A lone histidine, set in the turn between two helices and followed by a serine and a glutamate, marked this site on a stress-response A/B barrel domain-containing protein from Micrococcales. The surface around it was mostly helical, with prolines and small aliphatic side chains lying among charged ones.

Target sequence: MTLRHVVSWKLNGETREERDEQAARAIAAIEPLRESVPTVRALDVRRNELFDGDNFDVTLIADFDDAEGLAVYAGHSEHLPVVALMKQITAARAASDFTV

Starting antibody Fv: VH: EVQLVQSGAEVKKPGSSVKVSCKASGYGFFLYIFSWVRQAPGQGLEWMGEIWLPVDFIYYAQKFQGRVTITADESTSTAYMELSSLRSEDTAVYYCARLSRRSPTYFKYWGQGTLVTVSS VL: NFMLTQPHSVSESPGKTVTISCTRSSGKVKYYYVQWYQQRPGSAPTTVIYRNKDRASGVPDRFSGSIDSSSNSASLTISGLKTEDEADYYCQSSAYGKYNRVFGGGTKLTVL

A model of the two together, with the target as the first chain:
């Protein structure tokens, strides 16, 4: 049983160049979580490539064994700096959790 | 190869402050996380705090909150740790360390250590 | 908040196998990666194991790491023990809820 955690962010930069820089920082901060949090079974984070301005800018797809694994990830000390960064650089956040 | 070169040993009186420097060689200083870890004579390692340069976030161990200040100067590729209101139990070797970029769970590079002696 | 407990010292003869334990006081060890550092007298620490079992670059395969959920502990195992392995060994792990990095108390390995 796999629990899929999907999060999308709309970045708050005023220009495409600013949002591209923010996206690069977000991806660089998020990707290491694949290596630093044991409950993460898979992790992919990508920059949106189509419909800039309409679509959300960055999307995370992460897999866990169950809700306990996701809860550990959410409060894990390795994850807290990423939470702080994303709060600074995003205008909106959307999340969905479901079994695959 | 990355080297972390720390400032020299210091002798301090109780109640004073000490500021230890850690100069990093290599490229991309501002891309990394630098931690401070101390070790009292005959004792174990103790994490004090760290600075996340890409986002200028600073984290302190609760024990040192209020007494430790961690800073960095990108132009000289140097991280600093300042510990105030020194007591005799602050006598220790102070290490700087840089985390692994790919897996920031561990201290990949360590400085040589700086002995700080607090005596009256 | 949690502690990592290690034995104060262990000793063993050259060629033999030694295991150093590291017990986590709260939170499940399987949820928080354990690192191991070696420190020779007069030197800065160096990384031996990270992410429970991955060897750092240049570390011989006679060093291995493991975790055990039933005892809530991690272990560093050194086989084919050499006199150069004589050092202090520290485990280290991460917290929940607070940003913190925690070391065990350290284990002095003596190679007789």
């Amino acid at each position: 049983m796999t629990l899929r955690h999907v999060v999308s962010w709309k970045l708050n930069g005023e220009t495409r160049e600013e949002r591209d820089e923010q996206a690069a920082r977000a991806i660089a901060a998020i990707e290491p979580l694949r290596e630093s949090v044991p409950t993460v079974r898979a992790l992919d984070v990508r920059r949106n490539e189509l419909f800039d301005g309409d679509n959300f800018d960055v999307t995370l797809i992460a897999d866990f064994d169950d809700a306990e694994g996701l809860a550990v990830y959410a409060g894990h000390s390795e994850h807290l700096p990423v939470v702080a960064l994303m709060k600074q650089i995003t205008a909106a956040r959307a999340a969905s959790d479901f079994t695959v | 190869e990355v080297q972390l070169v720390q400032s020299g040993a210091e002798v301090k009186k109780p109640g004073s402050s000490v500021k230890v420097s850690c100069k990093a060689s290599g490229y991309g200083f501002f891309l990394y996380i630098f931690s401070w870890v101390r070790q009292a004579p005959g004792q174990g390692l103790e994490w004090m705090g760290e600075i996340w340069l890409p986002v200028d976030f600073i984290y302190y161990a609760q024990k040192f909150q209020g007494r430790v200040t961690i800073t960095a100067d990108e132009s000289t590729s140097t991280a600093y740790m300042e510990l105030s209101s020194l007591r005799s139990e602050d006598t220790a070797v102070y290490y700087c360390a840089r985390l692994s970029r790919r897996s920031p769970t561990y201290f990949k590079y360590w400085g040589q250590g700086t002995l700080v002696t607090v005596s009256s | 908040n949690f502690m990592l407990t290690q034995p104060h010292s262990v000793s063993e003869s050259p060629g033999k196998t030694v295991t150093i334990s590291c017990t986590r006081s709260s939170g499940k060890v399987k949820y928080y990666y354990v690192q191991w550092y070696q420190q020779r007298p007069g030197s800065a620490p160096t990384t031996v194991i990270y992410r429970n079992k991955d060897r750092a670059s240049g570390v011989p395969d006679r060093f291995s790491g493991s975790i055990d959920s039933s005892s809530n502990s991690a272990s560093l195992t050194i086989s084919g023990l050499k006199t150069e392995d004589e050092a202090d060994y520290y485990c280290q792990s991460s917290a929940y809820g607070k940003y913190n990095r925690v070391f065990g108390g350290g284990t002095k390995l003596t190679v007789l």

Every structure here, like every gain, loss or lack of change in binding, was computed rather than measured. Binder residues carry H: or L: for the heavy or light chain, target residues have no prefix, and numbering is sequential along each chain.

At the start, CDR-H2 lay against the helix bearing P81, CDR-H3 and CDR-L2 met the helix bearing E35, CDR-L1 reached from there across to E68, and CDR-L3 followed the turn at H76. Each step was made on, and compared with, the reference, meaning the best design up to that point.

The first step, H:F57→R + L:Y31→S, was predicted to impair binding severely. H:F57 had rested on A84, L85 and Q88, while L:Y31 had lain against T39, E68 and V72, hydrogen bonding to E68 and, through its backbone, to H76. The variant could not be placed reliably on the target. Trading both rings for polar side chains probably sacrificed buried surface, though the cost could not be divided between them.

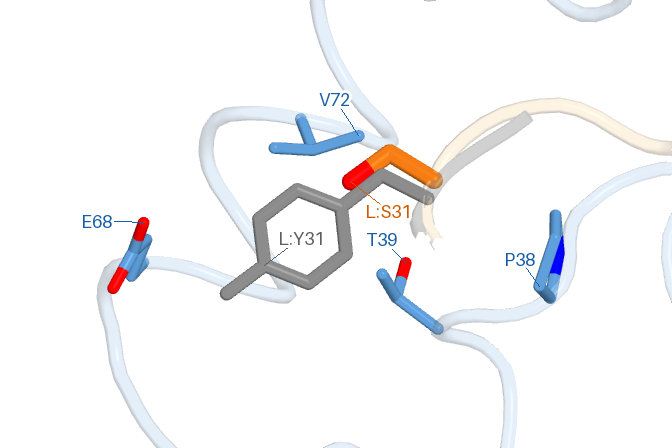
L:Y31→S, laid onto the reference pose near P38, T39, E68 and V72, with the old side chain gray, the new one orange and target residues blue. Only one of the repeated predictions is pictured each time, with dashes for its possible hydrogen bonds; the description keeps to bonds found in a majority of the models.

With L:K28→V + L:R101→L, predicted binding was much weaker. L:K28 had formed a salt bridge with E68, and L:R101 another with E78. The valine found no lasting partner and the leucine only grazed E78. New hydrogen bonds from CDR-L3 to A71 and S77 did not make up the difference, suggesting that at least one of the charge pairs mattered.

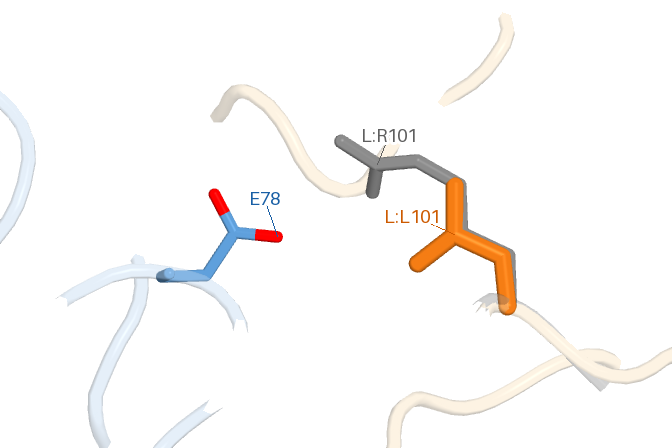
L:R101→L beside the target's E78.

L:R51→Y + L:R101→N had a strongly negative predicted effect. In the reference, L:R51 lay along E35, pairing with its carboxylate and hydrogen bonding to its backbone, while L:R101 held E78. No trustworthy pose emerged for the variant. Tyrosine and asparagine can donate hydrogen bonds, but neither supplies the positive charge that these glutamates appeared to favor.

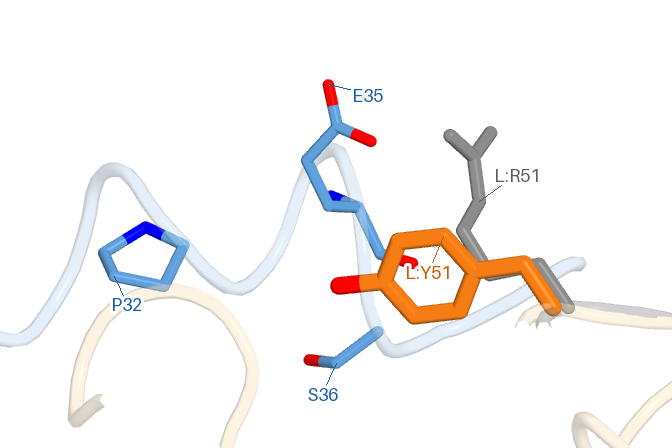
L:R51→Y, laid onto the reference pose, with P32, E35 and S36.

The L:Y33→S variant was expected to be a far weaker binder. The tyrosine had covered E35, S36, V37 and P38, where the helix gives way to a loop, whereas serine scarcely reached S36 and P38. H:R102 picked up a salt bridge with E35, but that apparently could not substitute for the broad face of the ring.

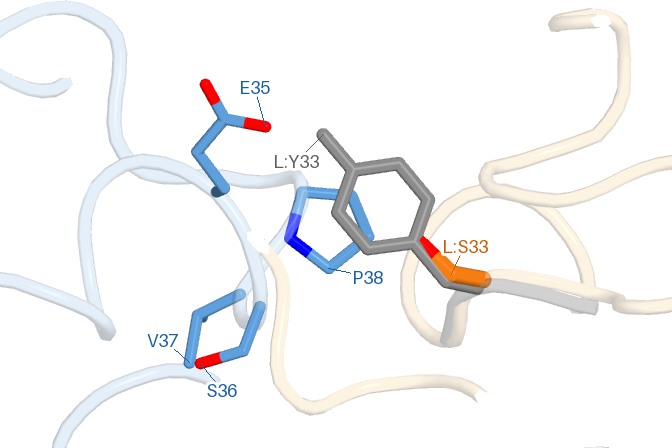
L:Y33→S against E35, S36, V37 and P38.

L:R101→E, made alone, was predicted to impair binding greatly. It put a carboxylate where arginine had paired with E78, and the modelled complex became too uncertain to read contacts from. Repulsion on top of a lost salt bridge was the likely cause, consistent with both earlier variants that removed this arginine.

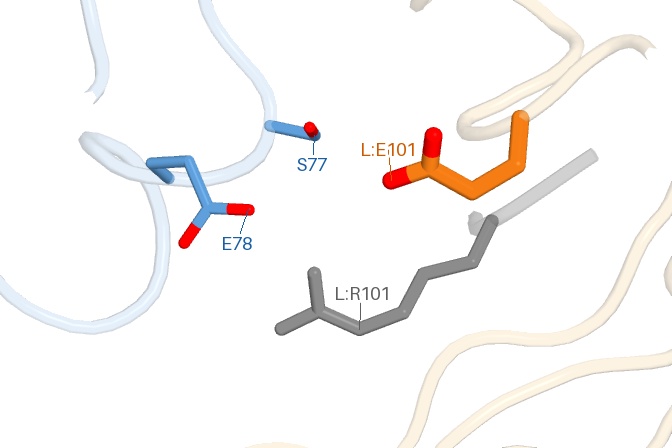
L:R101→E next to S77 and E78.

For L:Y31→V + L:N100→L, predicted binding was weaker. Valine kept the backbone hydrogen bond to H76 but gave up the ring's contacts with T39, E68 and V72. L:N100 had only brushed S77, and leucine made no consistent contact. CDR-L3 also lost the L:A95 bond to the backbone of S77 and the packing of L:Y96 on V72 and G75, a loosening that either edit might have caused.

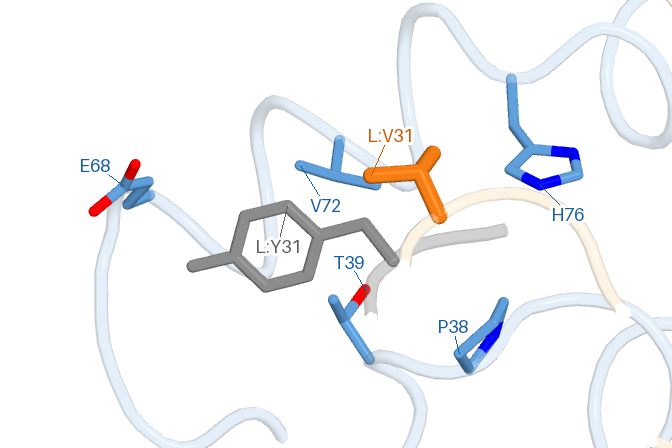
L:Y31→V among P38, T39, E68, V72 and H76.

The predicted effect of H:F57→Y + L:Y31→L was large and negative. One edit added a hydroxyl to the ring facing A84, L85 and Q88, and the other removed the ring and hydroxyl that had engaged E68. There was no dependable pose to inspect. Serine, valine and leucine at L:31 had now all accompanied predicted losses, which pointed toward the tyrosine, although it had never been replaced alone.

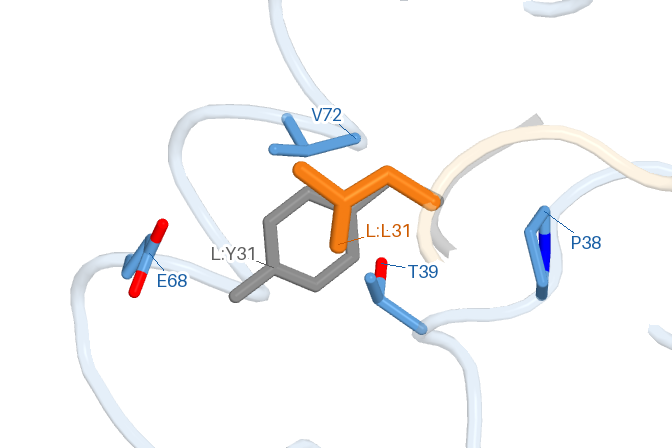
L:Y31→L with P38, T39, E68 and V72.

H:F57→W left predicted binding essentially unchanged, and phenylalanine was retained. The indole settled on P81 instead of A84, L85 and Q88, while H:Y59 lost its own contact with P81. The larger ring seemed to redistribute packing along this helix without adding to it.

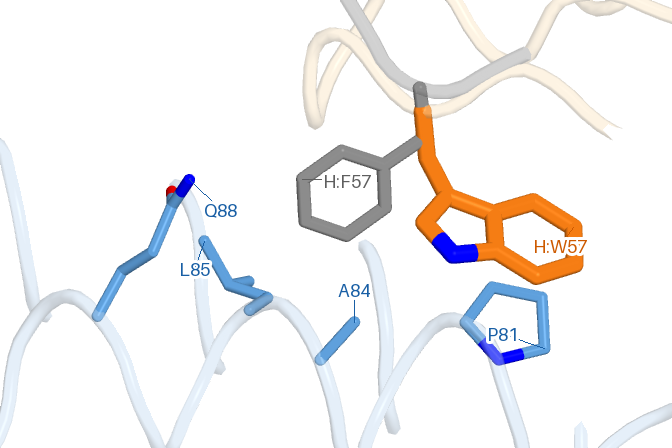
H:F57→W alongside P81, A84, L85 and Q88.

L:Y33→H was predicted to impair binding. Histidine still packed against S36 and P38 but no longer against E35 or V37, and L:R51 lost both its packing on E35 and its hydrogen bond to that residue's backbone. The penalty was milder than with serine, as though a smaller ring did part of the tyrosine's job.

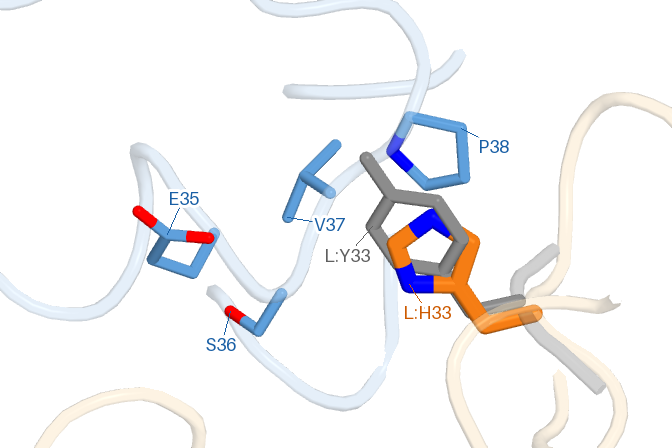
L:Y33→H facing E35, S36, V37 and P38.

H:R102→W + L:Y33→L was expected to give a much weaker binder. Tryptophan, like the arginine before it, merely skimmed P32 and E35. Leucine retained only S36 and P38, much as histidine had. The contacts did not explain why this variant fared worse than that one, and either the missing aromatic ring at L:33 or the edit at H:102 could have contributed.

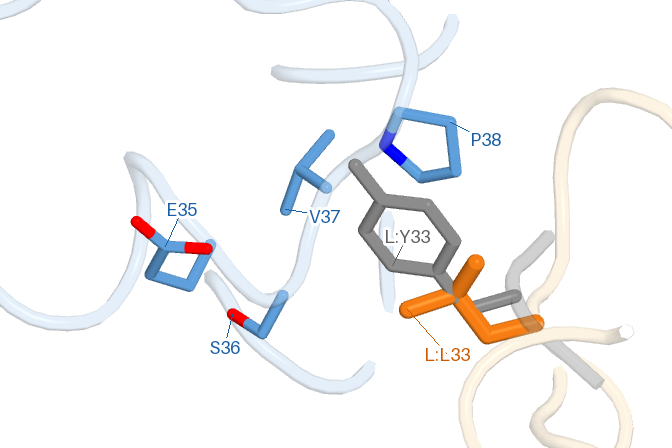
L:Y33→L near E35, S36, V37 and P38.

L:K98→T was predicted to improve binding, and this variant replaced the starting design as the reference. Lysine and threonine both made only glancing contact with S77 and L80, so the interface offered no clear explanation. A short, beta-branched residue may have steadied CDR-L3, but that remained conjecture.

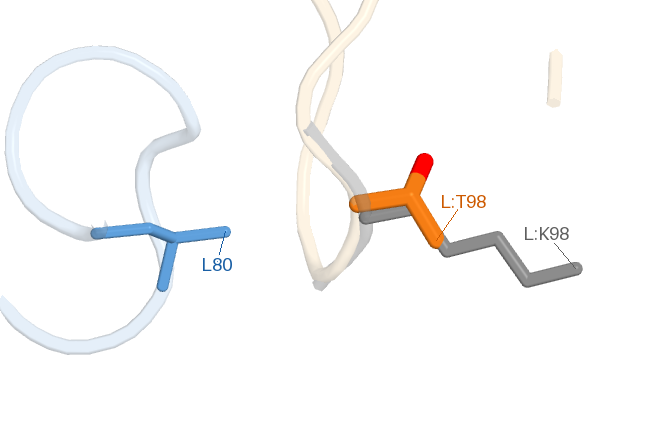
L:K98→T close to the target's L80.

On that background, H:F57→W + H:P104→H had a roughly neutral predicted effect and was not carried forward. Tryptophan again confined itself to P81 at the expense of H:Y59. Histidine kept the proline's contact with P32 but not with S36. Meanwhile, the backbone of H:P54 gained a hydrogen bond to R25 and H:S103 came against E35, so gains and losses may have cancelled.

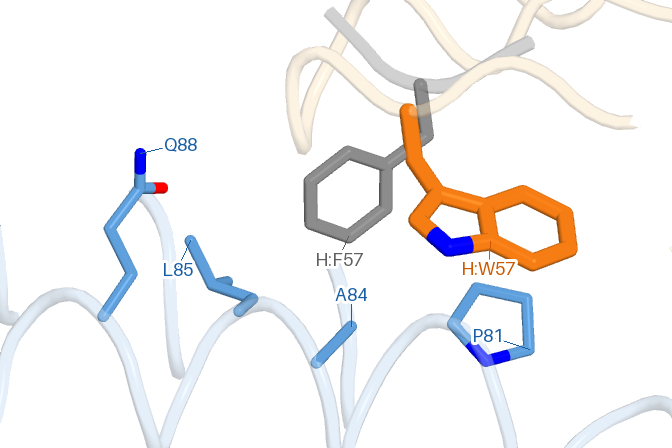
H:F57→W with P81, A84, L85 and Q88.

With H:P54→L + L:N100→A, predicted binding was much stronger, and both edits entered the reference. Proline had hardly reached R25, whereas leucine packed against R25 and A28 and made a backbone hydrogen bond to R25. At L:100, the asparagine's faint contact with S77 gave way to a hydrogen bond from the alanine's backbone. These gains apparently outweighed the withdrawal of H:F57 from L85 and Q88 and of H:Y59 from P81, though neither edit could be credited alone.

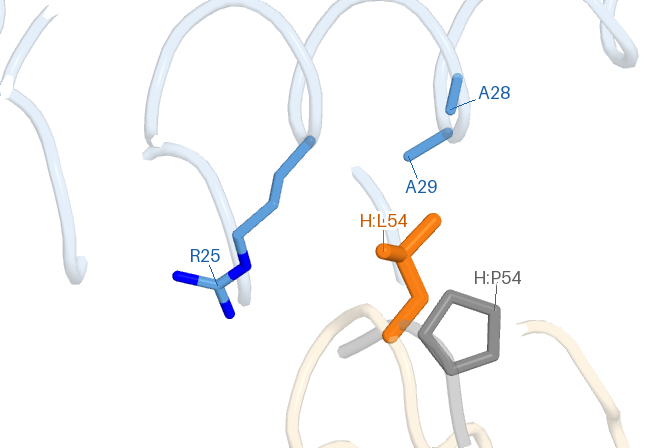
H:P54→L beside R25, A28 and A29.

H:F57→V + H:R101→Y had a negative predicted effect. Phenylalanine had by now been resting on P81 and A84, and valine was barely within reach of either. Tyrosine at H:101 stayed as marginal to P32 as arginine had been. H:Y59 regained P81, but L:T98 lost a backbone hydrogen bond to S77. Thinner packing at H:57 was a plausible cause, given that tryptophan had been tolerated, but the other edit could not be excluded.

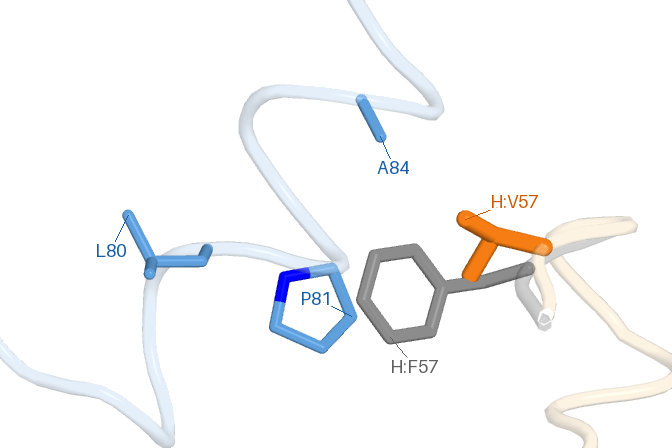
H:F57→V opposite the target's L80, P81 and A84.

The H:K108→E + L:S94→T variant was expected to be a stronger binder and became the reference. Serine had been only loosely touching H76, S77 and E78, while threonine, with its extra methyl group, packed against S77. H:108 had no stable contact with the target before or after, so any contribution from its charge reversal was presumably indirect. Elsewhere, H:W52 met A29, H:R101 met A28 and H:F57 left A84. The share owed to each edit was unresolved.

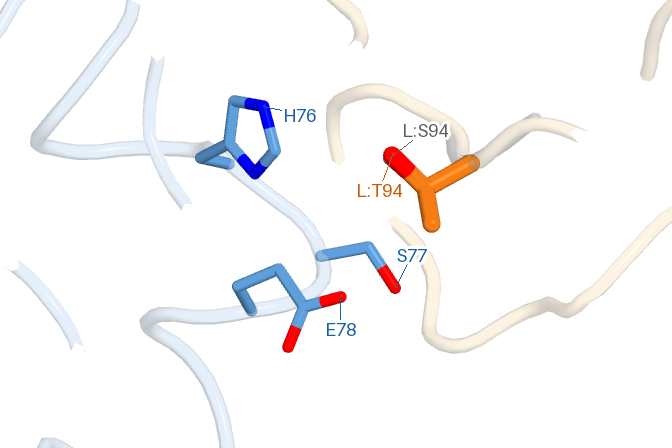
L:S94→T by H76, S77 and E78.

H:R102→H made no appreciable difference to predicted binding, and the reference stood. The arginine had been lying against E35 and forming a salt bridge with it, whereas histidine only brushed P32 and E35. That bridge looked dispensable, perhaps because L:R51 already paired with the same glutamate.

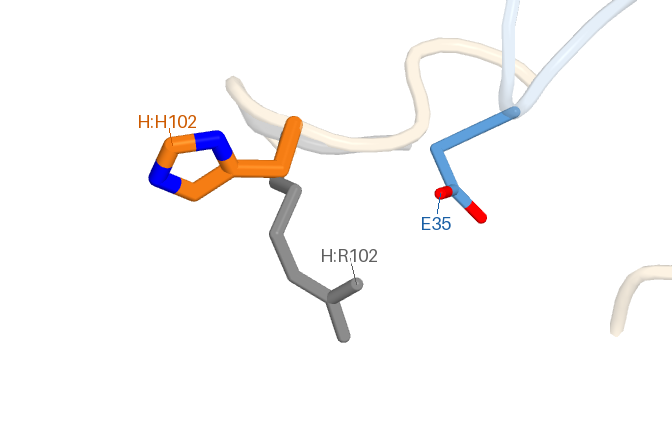
H:R102→H next to E35.

The best design overall therefore carried H:P54→L + H:K108→E + L:S94→T + L:K98→T + L:N100→A. Its interface was modelled with confidence, and its predicted binding was far stronger than that of the starting Fv.

Final sequence: VH: EVQLVQSGAEVKKPGSSVKVSCKASGYGFFLYIFSWVRQAPGQGLEWMGEIWLLVDFIYYAQKFQGRVTITADESTSTAYMELSSLRSEDTAVYYCARLSRRSPTYFEYWGQGTLVTVSS VL: NFMLTQPHSVSESPGKTVTISCTRSSGKVKYYYVQWYQQRPGSAPTTVIYRNKDRASGVPDRFSGSIDSSSNSASLTISGLKTEDEADYYCQSTAYGTYARVFGGGTKLTVL

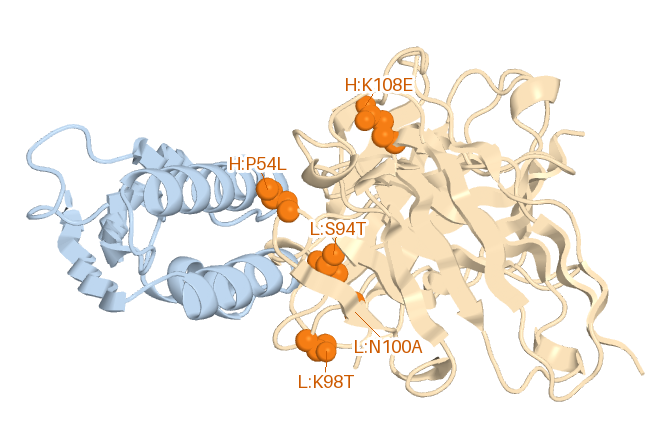
The whole final complex, with the target pale blue, the binder pale orange and the side chains that differ from the start as orange spheres.

Taken together, the predictions favored a binder that met the target's glutamates with positive charge and covered the surface between them with tyrosines. The clearest cases were arginine at L:101, opposite E78, and tyrosine at L:33, over S36 to P38. Tyrosine at L:31 against T39, E68 and V72, arginine at L:51 against E35, and lysine at L:28 against E68 also appeared to carry the interface, though that evidence came only from paired edits.

Around G75 and S77, where CDR-L3 bonded largely through its backbone, the favored designs had compact side chains, with threonine at L:94 and L:98 and alanine at L:100. On the heavy chain they had leucine at H:54 against R25, A28 and A29, and an aromatic ring near P81 at H:57, where phenylalanine and tryptophan served about equally. The predictions argued against an acidic residue opposite E78 or a smaller side chain at L:33 and, less directly, against neutralizing the light chain's salt bridges or giving up the rings at L:31 and H:57.